# Reshaping a minibinder against a bacterial methyltransferase

The starting design is a helical, 63-residue minibinder aimed at methylated-DNA--protein-cysteine methyltransferase from Bacillales. All structures and outcomes here are computed predictions, with no binding measurements behind them.

Target: MIVAWSKVQELYVAMTEQGVCSIMLPNQSFETLQTWVAKQVPGAVLVEDAQAVEEATRQLEEYFRGERRVFTLPLDMRGTEFQQAVWRTVAQIPAGETRSYSEIANQIGRPRAVRAVGAANGANPIPILIPCHRVIGSSGNLTGYRGGLPMKRELLDLEA

Starting design: SHMTPEQKRLYKLMTPEDKARFDELEKQKLYYVNESGLSLEKAVEKIEATLDKQKALFKKAAQ

Computed backbone of the complex, before any changes:
């Protein structure tokens, strides 16, 4: 199996035949992508291929220019069933809106699992396309983001 | 960790044995979230049971 990747501005974007499987944020290394692929796509060969990633590149560039709010890219979500339940719910949050971790827990029918929802949100392999930055604390606090809180704020501001 | 300030305070009040048990429960919870191949329903059941056990340790520390 081949995982095609390209650098899109400061992001590493990786794709399988099924769709975008991983995005590394600007504070993450290429080695982090290699480690993720070895674990989540066993036996895959990671190959730089800007042409294979071209549509994802175009949509991400439009998004960062403020010209796009909705992505039409196929996703290859790799995770446990619990993680995927959380990620599918997070994927439905519109640009310009936010949800609390408690709201996500309620929406998946598990109101007691707020901390587990936070863990799954933080483990999101496809940030931006699965908008984990739109999930915030109940008081409006940002709480955490794998790309750092300044980037979480920048993404929210871009979408405001 | 996603503990509230009160939970962090209570964790600090735990005995070494209760801290070790809490930390093991935390590892188990993260396994069910990140690694297990369980169905959604079974995974949630395990996660919630683990959270209940951690809640009991907080209650013990609050006494």
């Amino acid at each position: 199996m081949i995982v095609a990747w390209s650098k899109v501005q400061e992001l590493y974007v990786a794709m399988t035949e099924q769709g975008v499987c991983s995005i590394m944020l600007p504070n993450q290394s290429f080695e982090t992508l290699q480690t993720w692929v070895a674990k989540q796509v066993p036996g895959a060969v990671l190959v730089e291929d800007a042409q294979a990633v071209e549509e994802a590149t175009r949509q991400l560039e439009e998004y960062f220019r403020g010209e796009r709010r909705v992505f039409t890219l196929p996703l290859d979500m790799r995770g446990t069933e619990f993680q995927q339940a959380v990620w599918r719910t997070v994927a439905q949050i519109p640009a310009g809106e936010t949800r609390s971790y408690s709201e996500i827990a309620n929406q998946i029918g598990r109101p007691r699992a707020v901390r587990a929802v936070g863990a799954a949100n933080g483990a999101n392999p496809i940030p931006i396309l699965i908008p984990c930055h739109r999930v915030i604390g109940s008081s409006g606090n940002l709480t955490g983001y794998r790309g750092g809180l300044p980037m979480k704020r920048e993404l929210l501001d871009l979408e405001a | 960790s996603h503990m509230t300030p009160e939970q962090k305070r209570l964790y600090k009040l735990m005995t070494p044995e209760d801290k070790a048990r809490f930390d093991e429960l935390e590892k188990q919870k993260l396994y069910y979230v990140n690694e297990s191949g369980l169905s959604l329903e079974k995974a949630v059941e395990k996660i919630e049971a683990t959270l209940d056990k951690q809640k009991a340790l907080f209650k013990k520390a609050a006494q």

The binder rests on its second and third helices. Its V33, L40, V44 and I47 surround the target's F82, and V33 also lies against the target's A116, A119 and A120. Binder N34 hydrogen-bonds to target Q83. Binder E35 forms a salt bridge with target K39, as do binder E48 and D52 with target R112, while binder K29 sits near target R115.

Each design is compared with the template, the best sequence so far.

## Design 1: E35M, S36T, A43S and E48R

If these changes are introduced, the predicted verdict for binding is impairment. The model finds no reliable pose, so only the old contacts can guide us. E35M and E48R remove the acids paired with the target's K39 and R112, and the new arginine may repel R112.

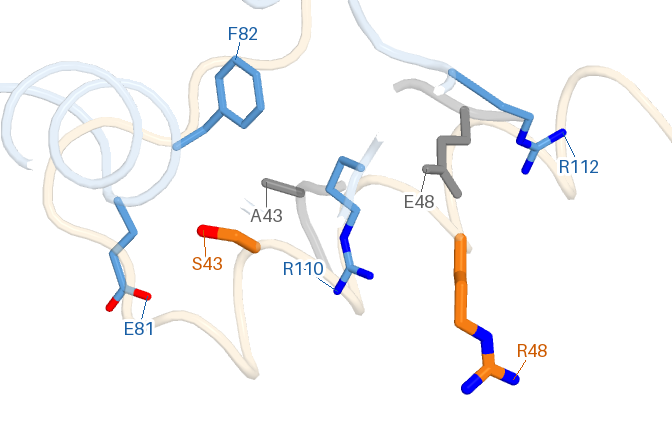
E48R and A43S on the template's pose near target F82 and R112, with old side chains gray, new ones orange and target residues blue. Throughout, dashed lines are the polar contacts of just the one model drawn; a bond that most other predictions lack is treated as absent in the text.

## Design 2: L38H, V44L, E48L and F58L

This variant is predicted to lose affinity, and its placement is uncertain. Leucine at 48 cannot form a salt bridge with the target's R112, and leucine at 44 adds bulk beside target F82 and R110. Either could be responsible.

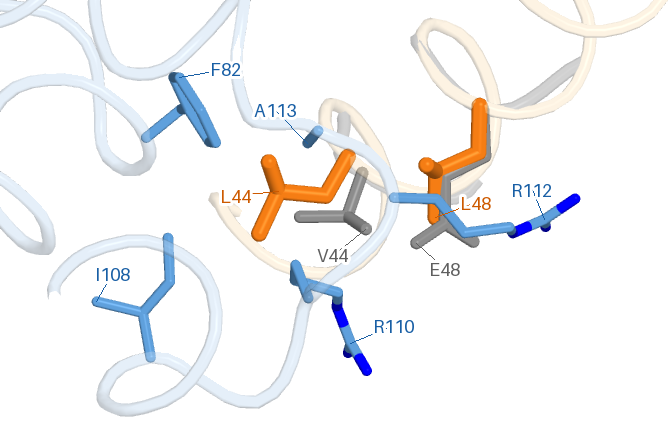
E48L and V44L on the template's pose, near target F82, R110 and R112.

## Design 3: V33I, L38K, V44L and F58R

These changes are likely a setback, and no dependable pose emerges. Binder residues 38 and 58 have little contact to lose. V33I and V44L both enlarge side chains already touching the target's F82, which suggests crowding.

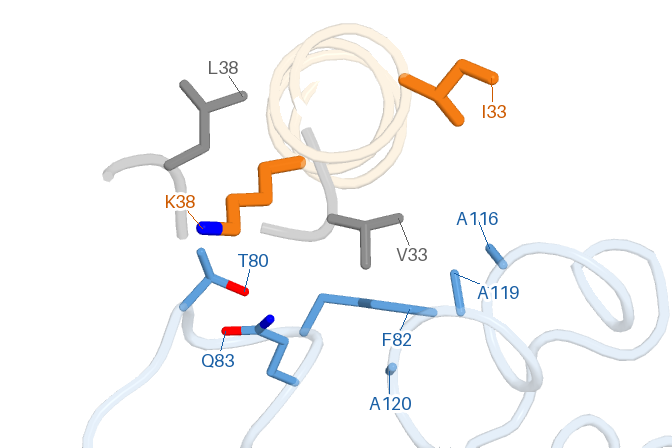
V33I and L38K overlaid on the template, with target T80, F82 and A116.

## Design 4: H2Y, F22L, L38F and V44T

The computed binding call is a loss, with the complex left unresolved. Binder H2, F22 and L38 only graze the target. V44T puts a hydroxyl where valine meets the target's F82, a possible cost, though the old contacts do not settle the cause.

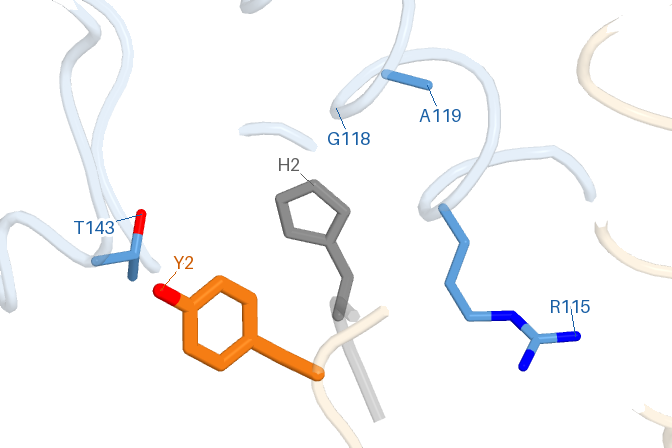
H2Y on the template's pose, near target R115, G118 and A119.

## Design 5: K29P and V44A

If this pair is introduced, the predicted verdict is a large improvement. Proline at 29 makes no lasting contact, but it removes a positive charge from beside the target's R115. The smaller A44 keeps target R110 and gives up F82, which binder A43 now contacts. Binder L51 gains target R112, while binder L40 stops packing against target E81.

Less repulsion and a roomier fit are both plausible reasons, and the pair does not separate them. This design becomes the template.

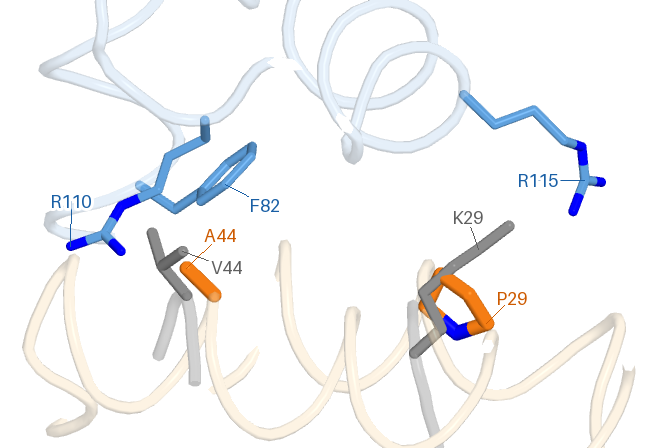
V44A and K29P with target F82, R110 and R115.

## Design 6: L40T and I47F

This variant is expected to lose much of its affinity, and it has no trustworthy pose. Both original residues lie against the target's F82. Threonine offers less hydrophobic surface there, while phenylalanine may be too large for the space between target F82 and A116.

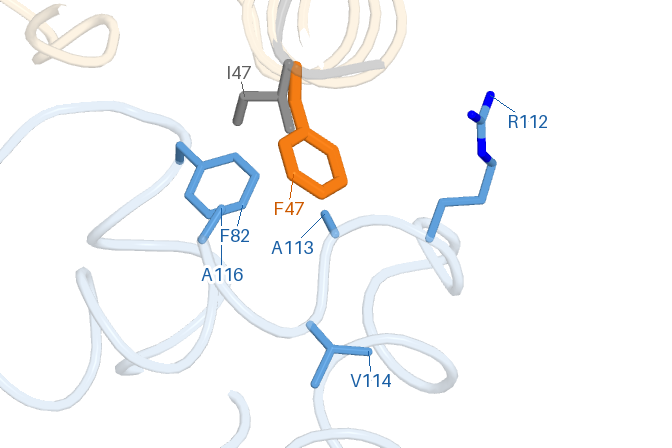
I47F overlaid on the template, near target F82, A113 and A116.

## Design 7: L38K, E48K, L51F and D52N

These changes are likely a major setback, leaving the binding mode unclear. In the template, binder E48 and L51 lean on the target's R112 and D52 forms a salt bridge with it. Turning one acid into a base and neutralizing the other probably makes this patch unwelcoming to arginine.

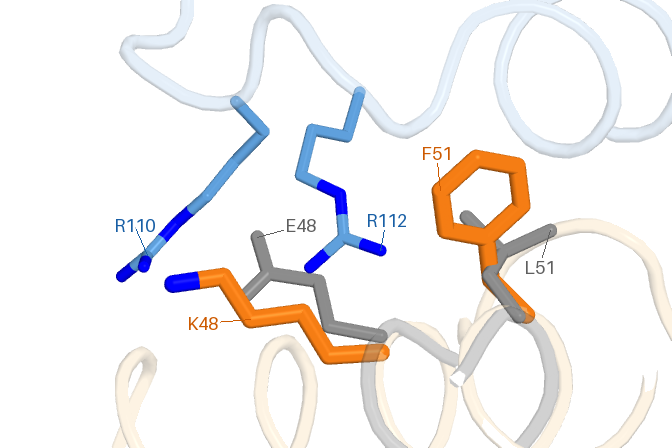
E48K and L51F on the template's pose, beside target R110 and R112.

## Design 8: N34K and D52G

The predicted call is a large loss, without a credible pose. The changes replace the amide that hydrogen-bonds to the target's Q83 and the acid that pairs with its R112. Glycine may also loosen the binder's third helix.

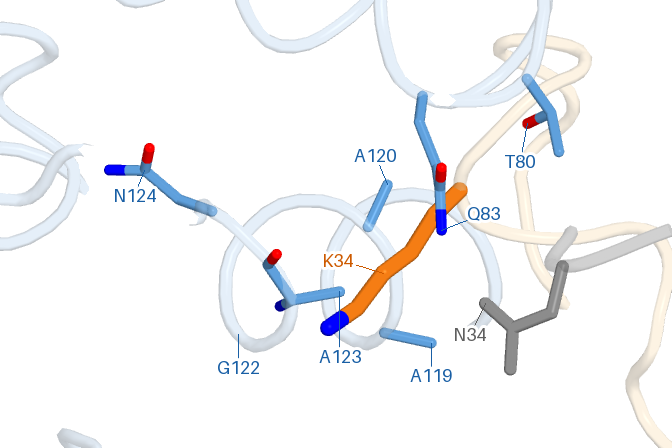
N34K overlaid on the template, near target Q83, A120 and A123.

## Design 9: A43Q

If A43Q alone is introduced, the predicted verdict is severe impairment. The binder can no longer be placed reliably. Alanine here sits directly against the target's F82, so the longer, polar glutamine probably lacks room.

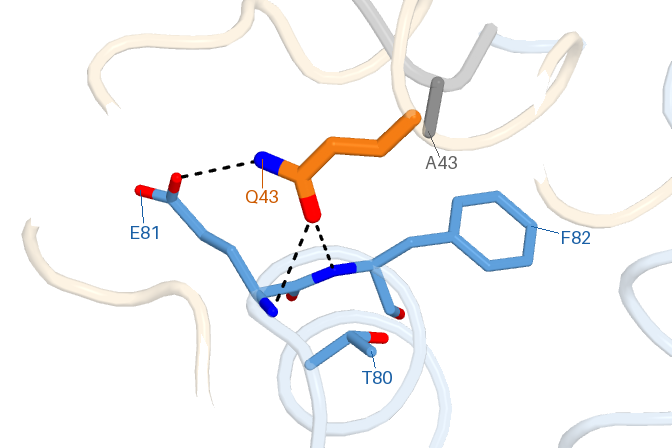
A43Q with target T80, E81 and F82.

## Design 10: V33I, G37N, L40V and A44L

This variant is predicted to lose affinity sharply, and its pose is in doubt. It adds bulk at binder positions 33 and 44 while shortening residue 40, which contacts the target's F82 and A85. The side chains remain hydrophobic, so shape may be the problem, although losing the loop glycine could also matter.

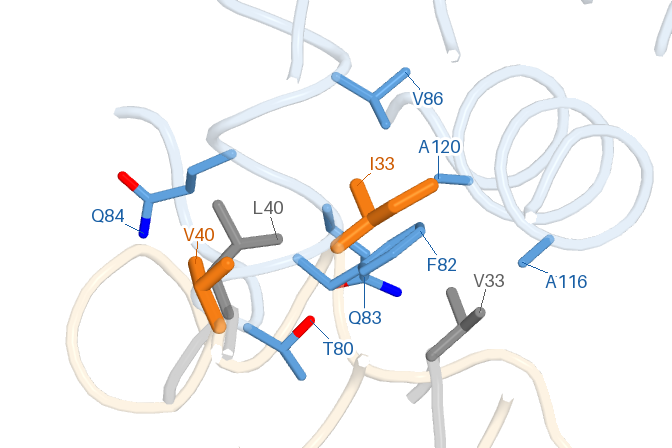
V33I and L40V on the template's pose, near target F82, Q83 and A116.

## Design 11: A43P and L51V

This pair is likely a serious setback, with no settled pose. Proline cannot donate a backbone hydrogen bond and may distort the helix where it meets the target's F82. Valine at 51 has less reach than the leucine that touches target R112.

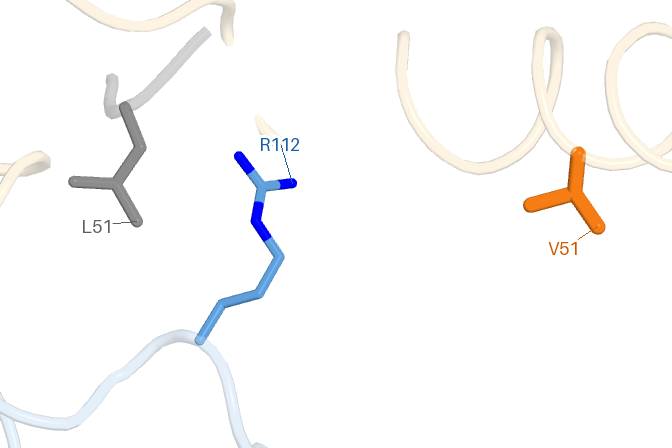
L51V overlaid on the template, beside target R112.

## Design 12: E48D and D52W

The modelled call is a steep loss, and the docking is uncertain. E48D keeps the charge but shortens a side chain resting on the target's R112. D52W removes that arginine's salt-bridge partner, so the two changes probably weaken the same patch.

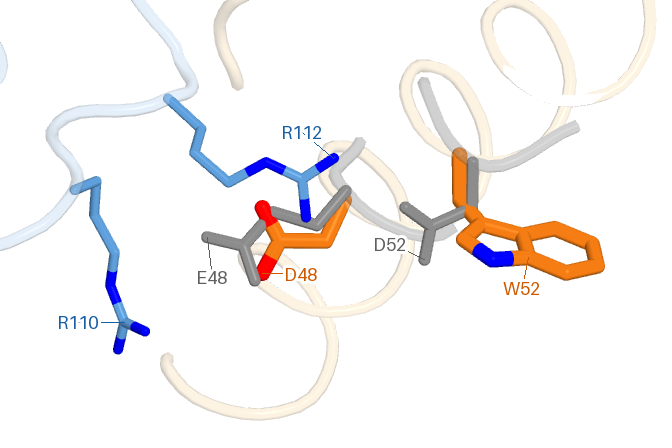
E48D and D52W on the template's pose, with target R110 and R112.

## Design 13: P29M

If P29M is introduced, the predicted verdict is a large improvement. Methionine reaches the target's A116, whereas proline had no stable partner. Binder H2 now touches target G118 and hydrogen-bonds to its backbone, and binder L40 regains target E81. The contacts of binder A43 with target F82 and binder L51 with target R112 fade.

This single change earns the credit. Methionine probably helps by suiting a helix and adding hydrophobic contact without restoring the charge near target R115. The design becomes the template.

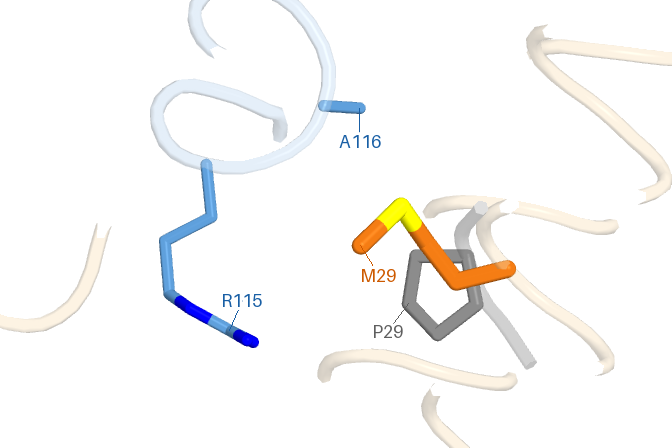
P29M beside target R115 and A116.

## Design 14: E35D, L40F, A49P and T50I

This variant is predicted to gain affinity. F40 keeps leucine's contacts with the target's E81, F82 and A85, including the backbone hydrogen bond to E81, and extends to I108 and R110. D35 preserves the salt bridge with target K39, P49 only brushes target R112, and I50 stays clear.

The ring's wider reach is the most visible explanation, but L40F is not tested alone. All four changes enter the template.

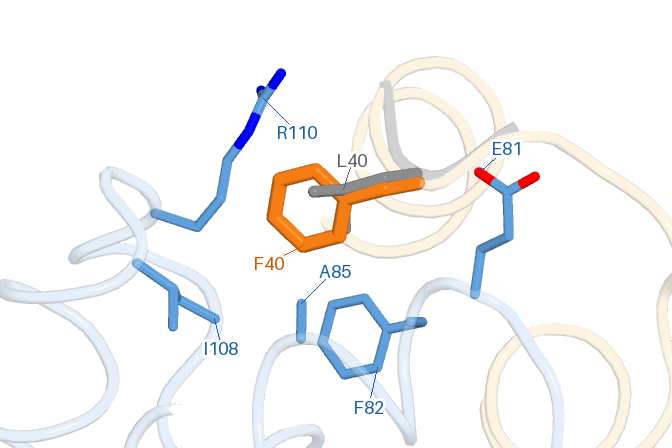
L40F among target E81, F82, A85, I108 and R110.

## Design 15: P5T, Q7Y, S39H and D52W

These changes are likely a setback, despite some new contacts. Binder Y7 lies against the target's R115, and binder H39 hydrogen-bonds to target E81. However, W52 gives up the salt bridge with target R112, T5 loses a faint touch on target N141, and binder H2 leaves target A119. The lost bridge may outweigh the additions.

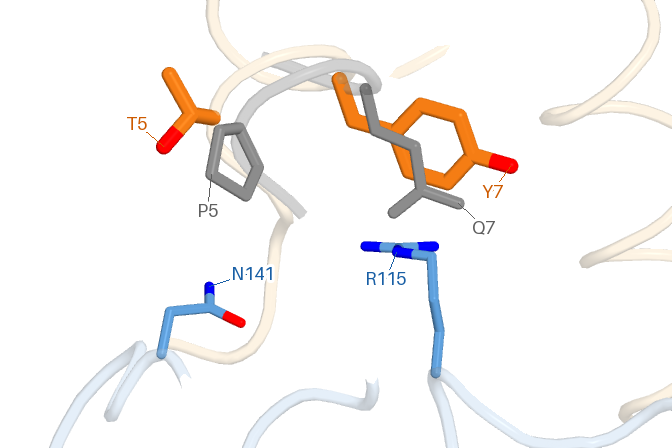
Q7Y and P5T with target R115 and N141.

## Design 16: E26D, V33Y, N34K and Q54M

The computed call is a heavy loss, with no convincing pose. In the template, binder E26 forms a salt bridge with the target's R115 and binder Q54 hydrogen-bonds to it. The changes shorten the first and remove the second's amide. They also replace the partner of target Q83 and put a large ring where V33 fits against target F82 and the alanines.

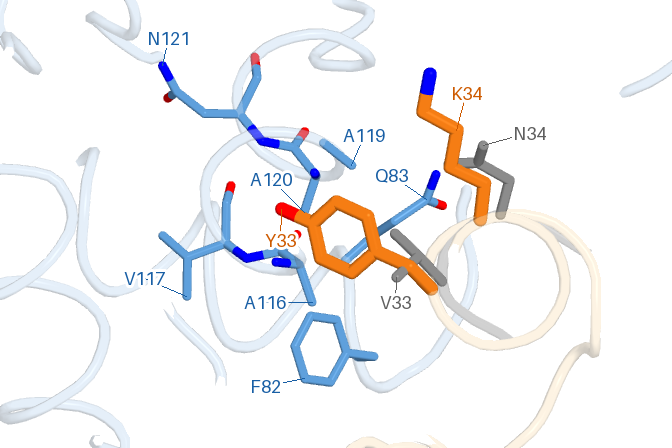
V33Y and N34K overlaid on the template, near target F82, Q83, A116 and A120.

## Design 17: N34S and A43M

If this pair is introduced, the predicted verdict is severe impairment. Serine at 34 only skims the target's T80 and Q83, losing the hydrogen bond. M43 contacts target T80 and F82, but binder V33 loses target A119 and binder I47 loses target A116. The methionine may be wedging the surfaces apart, though the missing bond could matter as much.

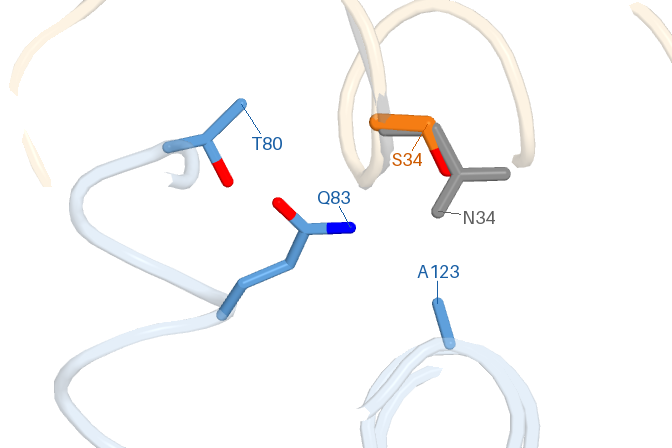
N34S near target T80, Q83 and A123.

## What this target wants from a binder

Design 14 is the best overall, with a confidently modelled interface and predicted binding far better than the start's. It carries K29M, E35D, L40F, V44A, A49P and T50I.

Final design: SHMTPEQKRLYKLMTPEDKARFDELEKQMLYYVNDSGLSFEKAAEKIEPILDKQKALFKKAAQ

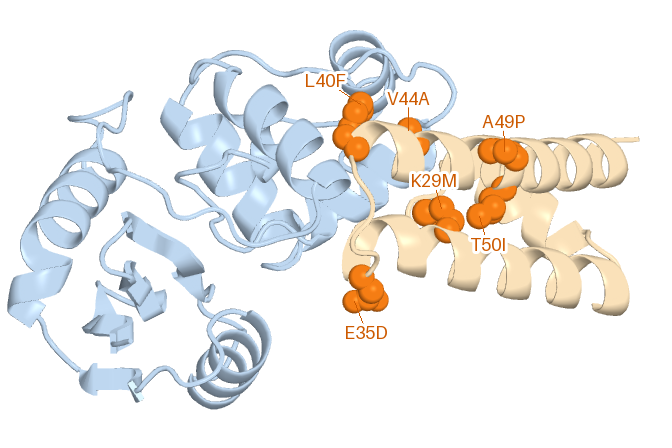
The final complex, with the target pale blue, the binder pale orange and side chains that differ from the start as orange spheres.

The predictions favor a closely fitted hydrophobic center around the target's F82 and A116. On the binder, that means valine at 33, isoleucine at 47, uncharged methionine at 29, a large hydrophobic residue at 40, and alanines at 43 and 44.

Around this center, they favor acids facing the target's basic residues: binder E26 for R115, D35 for K39, E48 for R110 and R112, and D52 for R112. Binder N34 supplies a hydrogen bond to target Q83, and binder H2 and Q54 bond to target G118 and R115, respectively.

The predictions disfavor positive charge beside the target's arginines, replacing binder N34, E48 or D52, shrinking residue 40, and adding bulk at 33, 43, 44 or 47. Only P29M and A43Q are tested alone, so the other preferences are inferred from combined changes.